The target is a cyclase family protein from the Terrabacteria group. Its site combines helices bearing acidic and hydrophobic side chains with neighbouring loops, and the binder is an 86-residue miniprotein. All structures and binding changes here are a computational model's predictions, not observations.

Target sequence: MVFQMKKVVDLSLPLNNQTPIYPGDPEPNISVATTIDKEGYNLHYVHIGSQTGSHVDAPYHFSNLGQKIDESDLSLFIGIGVVIPVLDKGEQEEITLADVESYLEQLEPGKIVLFHTGWSQYANKEKYFRHPYVSIEVIDEMIRRGIRTFCIDCINIDITGGASFPAHDAIAEVNGIIAENLTNFAAINFTDPLICAFPLRIVGCDGSPVRAVAVEMFH

Starting binder, the first parent sequence: SRSGDYEVRVIYDGRKRYLVVRDGDDYFIVRVRDYERRRGDSDDDEVDAAIDRFRRNYPQYVVYPKEKAEEAIRRNPNSKLRRVRN

The predicted pose of the binder on its target:
Amino acid sequence: MVFQMKKVVDLSLPLNNQTPIYPGDPEPNISVATTIDKEGYNLHYVHIGSQTGSHVDAPYHFSNLGQKIDESDLSLFIGIGVVIPVLDKGEQEEITLADVESYLEQLEPGKIVLFHTGWSQYANKEKYFRHPYVSIEVIDEMIRRGIRTFCIDCINIDITGGASFPAHDAIAEVNGIIAENLTNFAAINFTDPLICAFPLRIVGCDGSPVRAVAVEMFH
Amino acid sequence: SRSGDYEVRVIYDGRKRYLVVRDGDDYFIVRVRDYERRRGDSDDDEVDAAIDRFRRNYPQYVVYPKEKAEEAIRRNPNSKLRRVRN
């Protein structure tokens, strides 16, 4: 069998000085360091938060007891995706077990869940911060079925501005990871997409920006 | 899981509470979910719920490094040891 790719879908938001950030997080600052005219090569300083733009969270993000991003099992960042459309959810509306029930039988260890809310269309608008969120009951059930990697096309899998982070806590408790600020899930129009979202190997860190993709493989 | 008792201690990481669960030579970390408190629940009820959740989902928890677990216990010297049947 020969490994061949048919299509690669980019699931990443543009990363620039206008990339939306979680309220209170560090603002990105990408600037010119050298130019061809002056130094003979183009180079930039990239000063960003560990969770700026499309990114993955490590358990350490919410717990000093949790694994850091450089300690996480690499198999968490690659796997067959299950895209779950929840496109009818409004502002701050909860994604419930009823909403995902028909997808639960597909879930097994090593698969990656992608919650497709459609909210990435609002990435440059205030509405982006008033997004649908995933209930703890959904997270607990998916963890019970062996899921350890959760992706969403929102800035946050939990409600933004709330007092607690139940989904983050539950996922971190099992050394799982969360990918947030993803986009373009509608372009995943093929079966068994291979999802890849590897972090940079940032030692001791709580997360990493990623270039997330979905790959259509030939059989 | 092993037969015998789990040894459980409550520890703090800032305002967040965790259980350090010991089963033989293995350690586990479990979040105590204060945001799930129901009317009438006590701190012990939340700890009991966390223990029950650990029991139900035991194969899904990853063994936590022993040295880190013991350090977390040392940083919480007032935590009481509680034995819980497996």

Each variant is compared with the parent sequence, the best design so far. Replacements are always in the binder.

What happens with Ile29→Glu and Arg31→Trp, both in strand 3?

Prediction: The variant is predicted to bind far more weakly, with no reliable placement. In the parent, Ile29 grazes target Leu65 and Glu173, while Arg31 forms a salt bridge with target Asp169. A new carboxylate and a bulky ring may suit this acidic patch poorly.

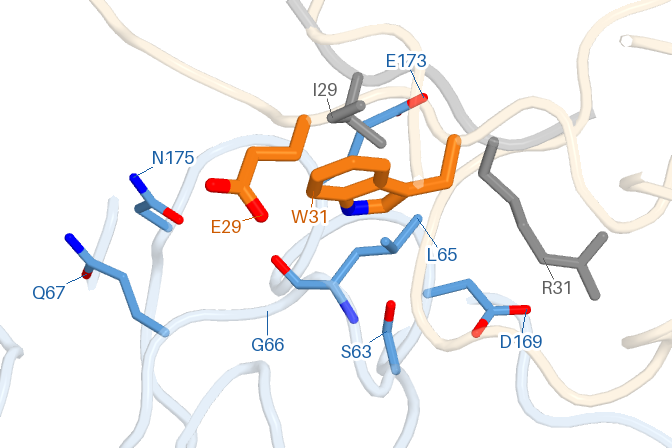
Ile29→Glu and Arg31→Trp overlaid on the parent's pose near target Leu65, Asp169 and Glu173, with old side chains gray, new ones orange and target residues blue. In every panel, a dashed line is a polar contact in that particular model; the text counts only contacts that most of the models share.

How do the loop replacements Tyr64→Glu and Asn78→Asp fare?

Prediction: They are far inferior by the score, and the pose becomes uncertain. Binder Tyr64 rests against target Leu65 and hydrogen-bonds to its backbone, whereas Asn78 has no lasting contact. Losing the ring is the likelier cause.

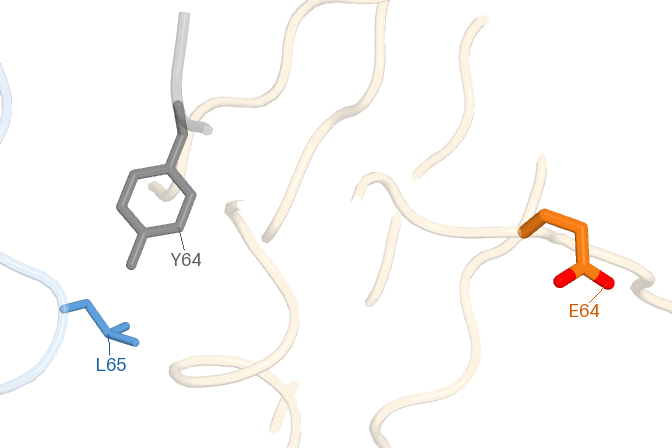
Tyr64→Glu overlaid on the parent's pose beside target Leu65.

What about Arg31→Gly with Arg33→Asn in the following loop?

Prediction: The modelled interface deteriorates sharply, leaving no dependable arrangement. The arginines pair with target Asp169 and Asp140 respectively, and Arg33 also leans on target Ile136. Both replacements give up charge and reach.

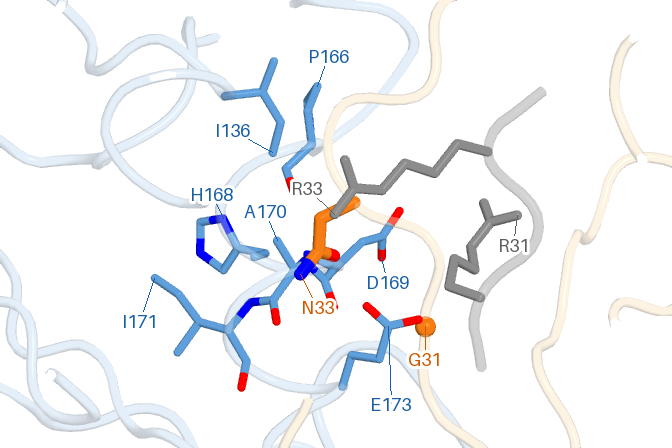
Arg31→Gly and Arg33→Asn overlaid on the parent's pose near target Ile136 and Asp169.

What follows from Tyr35→Phe in that loop and Gln60→Asp in helix 1?

Prediction: The pair underperforms badly in silico and cannot be placed with confidence. Tyr35 lies against target Ser164 and Pro166. Gln60 touches target Ile143 and Arg144, hydrogen-bonding to the latter's backbone, which a shorter, charged aspartate may be unable to do.

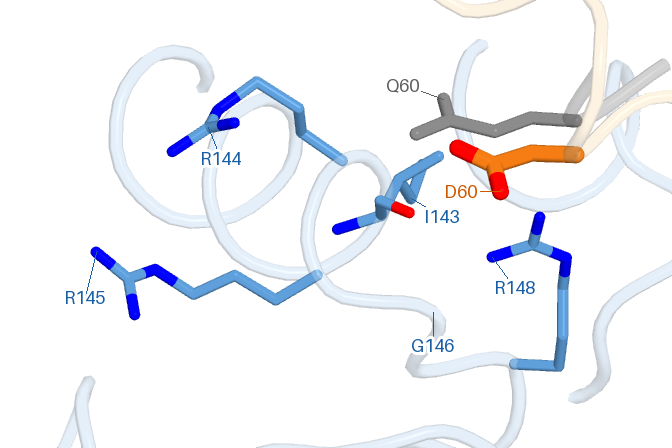
Gln60→Asp near target Ile143 and Arg144.

How does Arg33→Gln do with another loop replacement, Tyr61→Arg?

Prediction: The variant is predicted to destabilize the complex greatly, and its pose is unresolved. Glutamine cannot keep the salt bridge to target Asp140. Tyr61 lies against target Glu173, and offering that acid a positive charge does not rescue the pair.

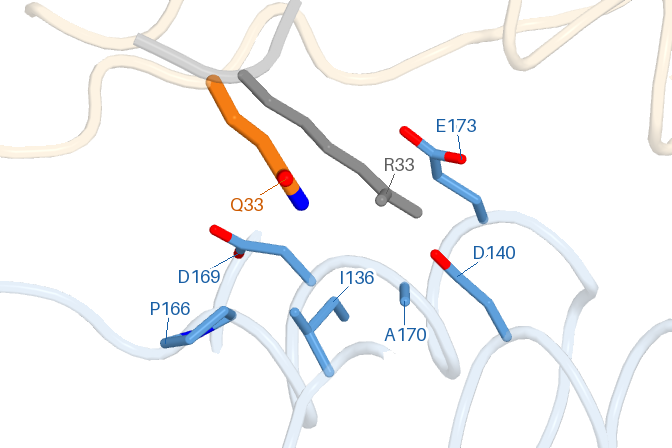
Arg33→Gln near target Ile136 and Asp140.

What do Ile11→Val in strand 1 and Tyr35→Asp do?

Prediction: Binding is predicted to be much weaker, with no trustworthy geometry. Valine shortens the side chain touching target Leu65. Aspartate swaps the ring on target Pro166 for a charge near target Asp169, plausibly the greater cost.

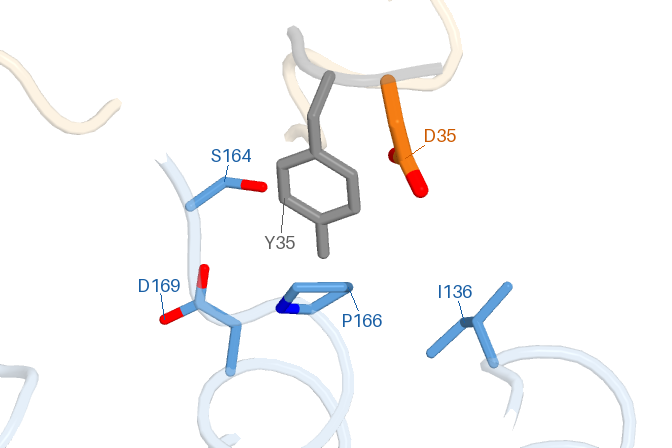
Tyr35→Asp near target Ser164, Pro166 and Asp169.

What is the effect of Arg33→Tyr with Gln60→Met?

Prediction: The design is far inferior by the score and finds no convincing position. These side chains could in principle cover target Ile136 and Ile143, but they sacrifice the salt bridge to Asp140 and the amide suited to Arg144's backbone.

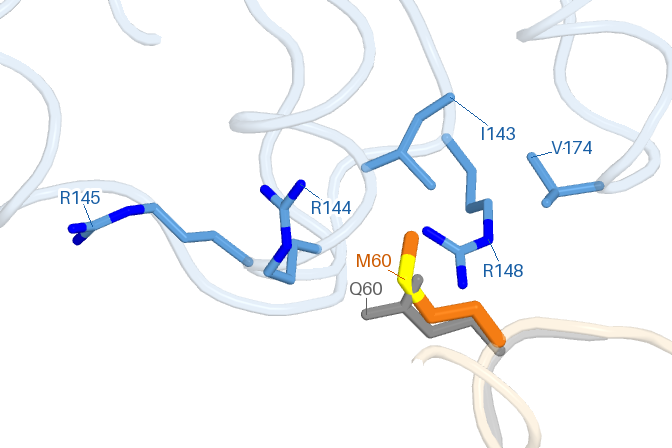
Gln60→Met overlaid on the parent's pose near target Ile143 and Arg144.

What happens with Arg31→Leu and, in helix 1, Pro59→Glu?

Prediction: The modelled interface improves, and this becomes the parent sequence. Leu31 forfeits the salt bridge but nestles against target Asp169 and Glu173, keeping the backbone hydrogen bond to Glu173. Binder contacts from Arg33 to Ile136 and Tyr35 to Ser164 lapse. Position 59 makes no lasting contact either way, though removing proline may steady the helix, so credit cannot be divided.

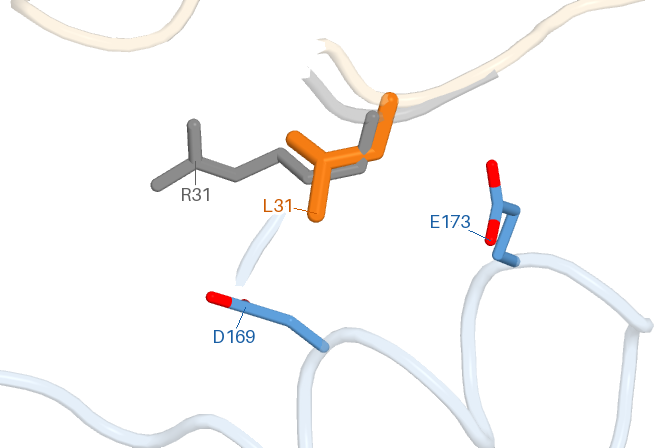
Arg31→Leu beside target Asp169 and Glu173.

How does Tyr61→Val fare with Lys68→Ala in helix 2?

Prediction: The variant underperforms severely in silico, without a credible pose. It removes both the ring against target Glu173 and Lys68's salt bridge to target Glu71. Either loss could be responsible.

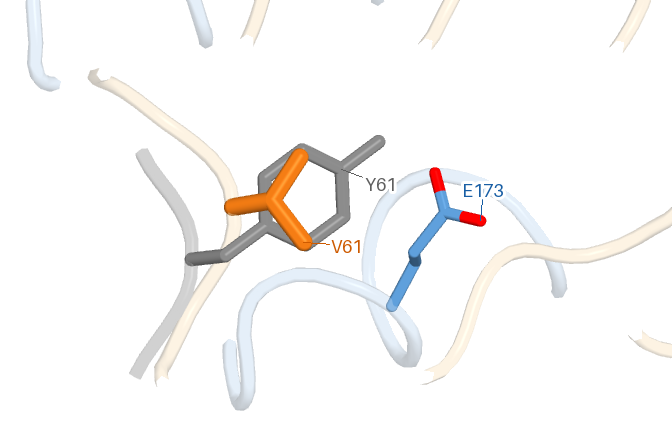
Tyr61→Val beside target Glu173.

What about Tyr35→Phe with Glu46→Leu in helix 1?

Prediction: The design is predicted to bind far more tightly and becomes the parent sequence. Phe35 keeps target Pro166 and adds Ile136, which binder Arg33 also regains. A ring without a hydroxyl may suit this nonpolar patch, although Leu46, which has no steady target contact, could contribute indirectly. The earlier setback with Phe35 now points toward Gln60→Asp.

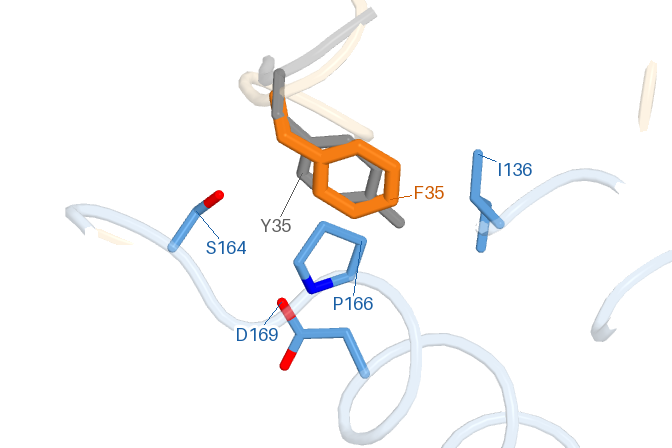
Tyr35→Phe near target Ile136 and Pro166.

What follows from Ile11→Ser and the loop replacement Glu36→Ile?

Prediction: The modelled interface deteriorates greatly. Small, polar Ser11 leaves target Leu65, though binder Ile29 now meets it. The binder also loses Leu31's packing and Tyr61's hydrogen bond with target Glu173, and the salt bridge to Glu71. Removing Glu36's like charge near target Asp140 does not compensate.

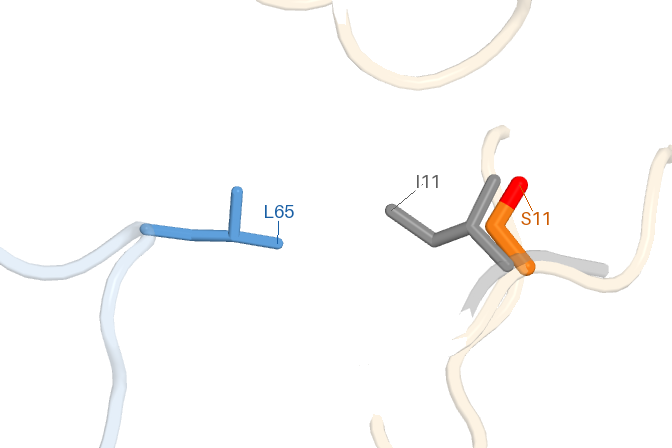
Ile11→Ser beside target Leu65.

How do Asp13→Glu in strand 1 and Phe35→Tyr compare?

Prediction: They are inferior by the score. Asp13 hydrogen-bonds to target Asn64's side chain and backbone; the longer Glu13 instead bonds to Ser63 and the backbones of Asn64 and Leu65. Tyr35 trades target Ile136 for Ser164. Binder Ile11 slips off Leu65 and Leu31 stops packing against Glu173, perhaps offsetting the new bonds.

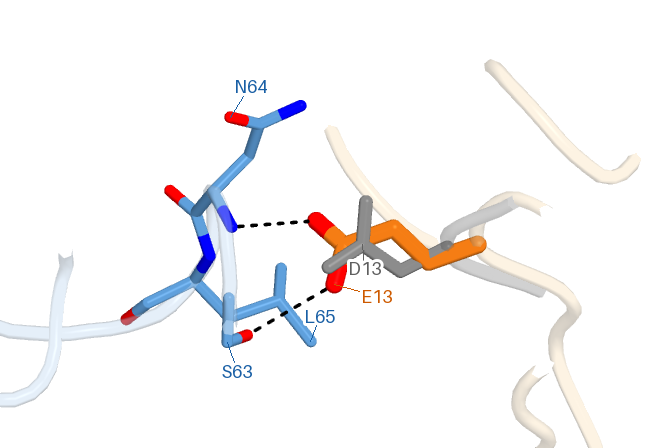
Asp13→Glu near target Ser63, Asn64 and Leu65.

What do Phe35→Lys and Glu36→Ala do?

Prediction: They are predicted to destabilize the complex strongly. Lys35 hydrogen-bonds to target Ser164 but abandons Ile136 and Pro166. Ala36 removes the like charge near target Asp140, and binder Arg33 and Gln60 gain polar links to Glu173 and Arg148, yet these apparently cannot replace the ring.

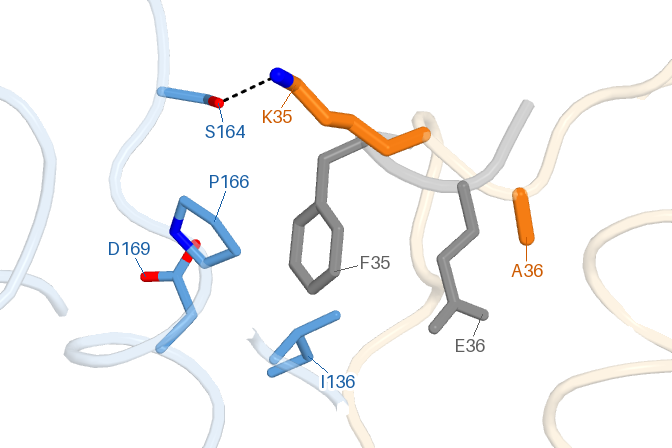
Phe35→Lys and Glu36→Ala near target Ile136, Ser164 and Pro166.

What happens with Lys16→Arg in strand 2 and Val30→Asn in strand 3?

Prediction: The variant is predicted to bind much more weakly. Arg16 preserves lysine's bonds to target Asp169 and the Phe62 backbone, and position 30 still only brushes target Glu173, so these contacts do not explain the drop. Elsewhere, packing by binder Ile11, Leu31 and Arg33 is lost as other contacts form. Asparagine, a poorer strand former, may disturb the sheet.

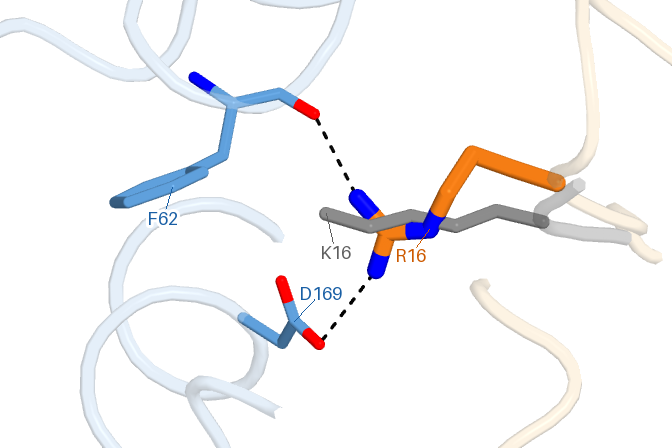
Lys16→Arg near target Phe62 and Asp169.

How does Leu31→Glu fare with Tyr64→Thr?

Prediction: The pair underperforms by a wide margin in silico. Glu31 keeps the backbone hydrogen bond but puts negative charge beside target Asp169 and Glu173. Thr64 loses hold of target Leu65, as does binder Ile11. Repulsion and lost packing may both contribute.

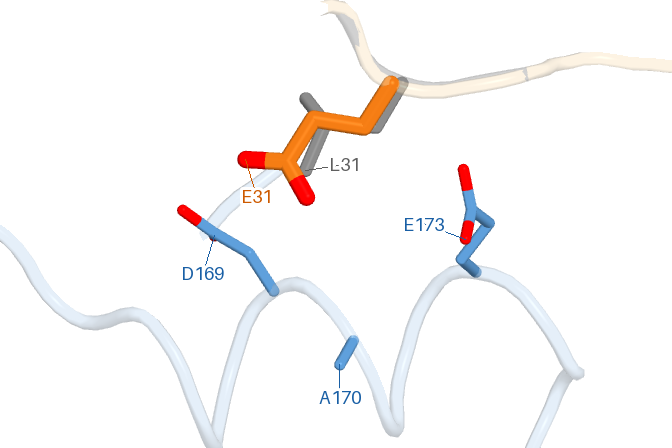
Leu31→Glu near target Asp169 and Glu173.

What is the effect of Phe35→Tyr with Glu36→Ala?

Prediction: The modelled interface is about as good as before, and the parent sequence stays. Tyr35 covers target Ser164 and Pro166 instead of Ile136 and Pro166, while binder Leu31 stops packing against Glu173. Relieving repulsion from target Asp140 may balance these shifts. With Ala36 present in both, tyrosine does far better than lysine, supporting a ring at position 35.

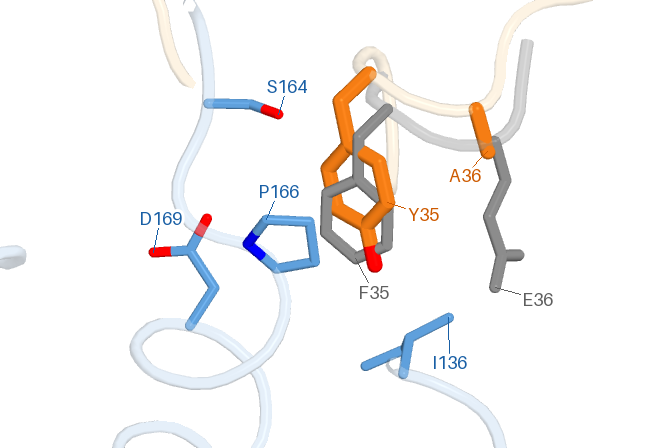
Phe35→Tyr and Glu36→Ala near target Ile136, Ser164 and Pro166.

What about Ile11→Tyr with the loop replacement Val62→His?

Prediction: The variant is about level by the score and is not carried forward. Tyr11 still contacts target Leu65. Where Val62 skims target Asn175, His62 sits against it and hydrogen-bonds to Val174's backbone. Binder Lys16 and Tyr18 also gain contacts, but Asp13 releases target Asn64, possibly cancelling the gains.

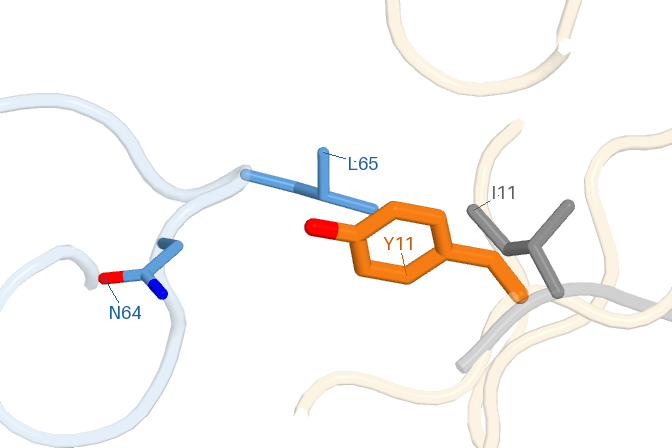
Ile11→Tyr near target Asn64 and Leu65.

The best design carries Arg31→Leu, Tyr35→Phe, Glu46→Leu and Pro59→Glu. It is predicted to bind far more tightly than the start, with a confidently modelled interface.

Final sequence: SRSGDYEVRVIYDGRKRYLVVRDGDDYFIVLVRDFERRRGDSDDDLVDAAIDRFRRNYEQYVVYPKEKAEEAIRRNPNSKLRRVRN

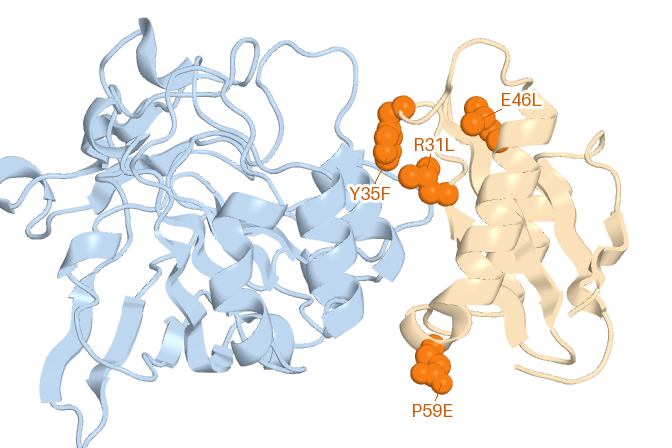
The final complex, with the target pale blue, the binder pale orange and side chains that differ from the start as orange spheres.

Because replacements came in pairs, what this target wants is largely inferred. The predictions favor large side chains around target Leu65, supplied by binder Ile11 (or tyrosine), Tyr18 and Tyr64, with Asp13 and Tyr18 hydrogen-bonding to target Asn64 and Ser63. They favor an aromatic ring at binder position 35 on target Pro166, leucine at 31 against Asp169 and Glu173, Tyr61 beside Glu173 and Gln60 on Ile143. Binder Lys16, Arg33 and Lys68 supply positive partners for target Asp169, Asp140 and Glu71.

The predictions weigh against glutamate, glycine or tryptophan at binder position 31, charge at 35, smaller side chains at 11, non-aromatic ones at 61 and 64, and giving up Arg33 or Gln60. Extra polar contacts do not appear to repay lost packing.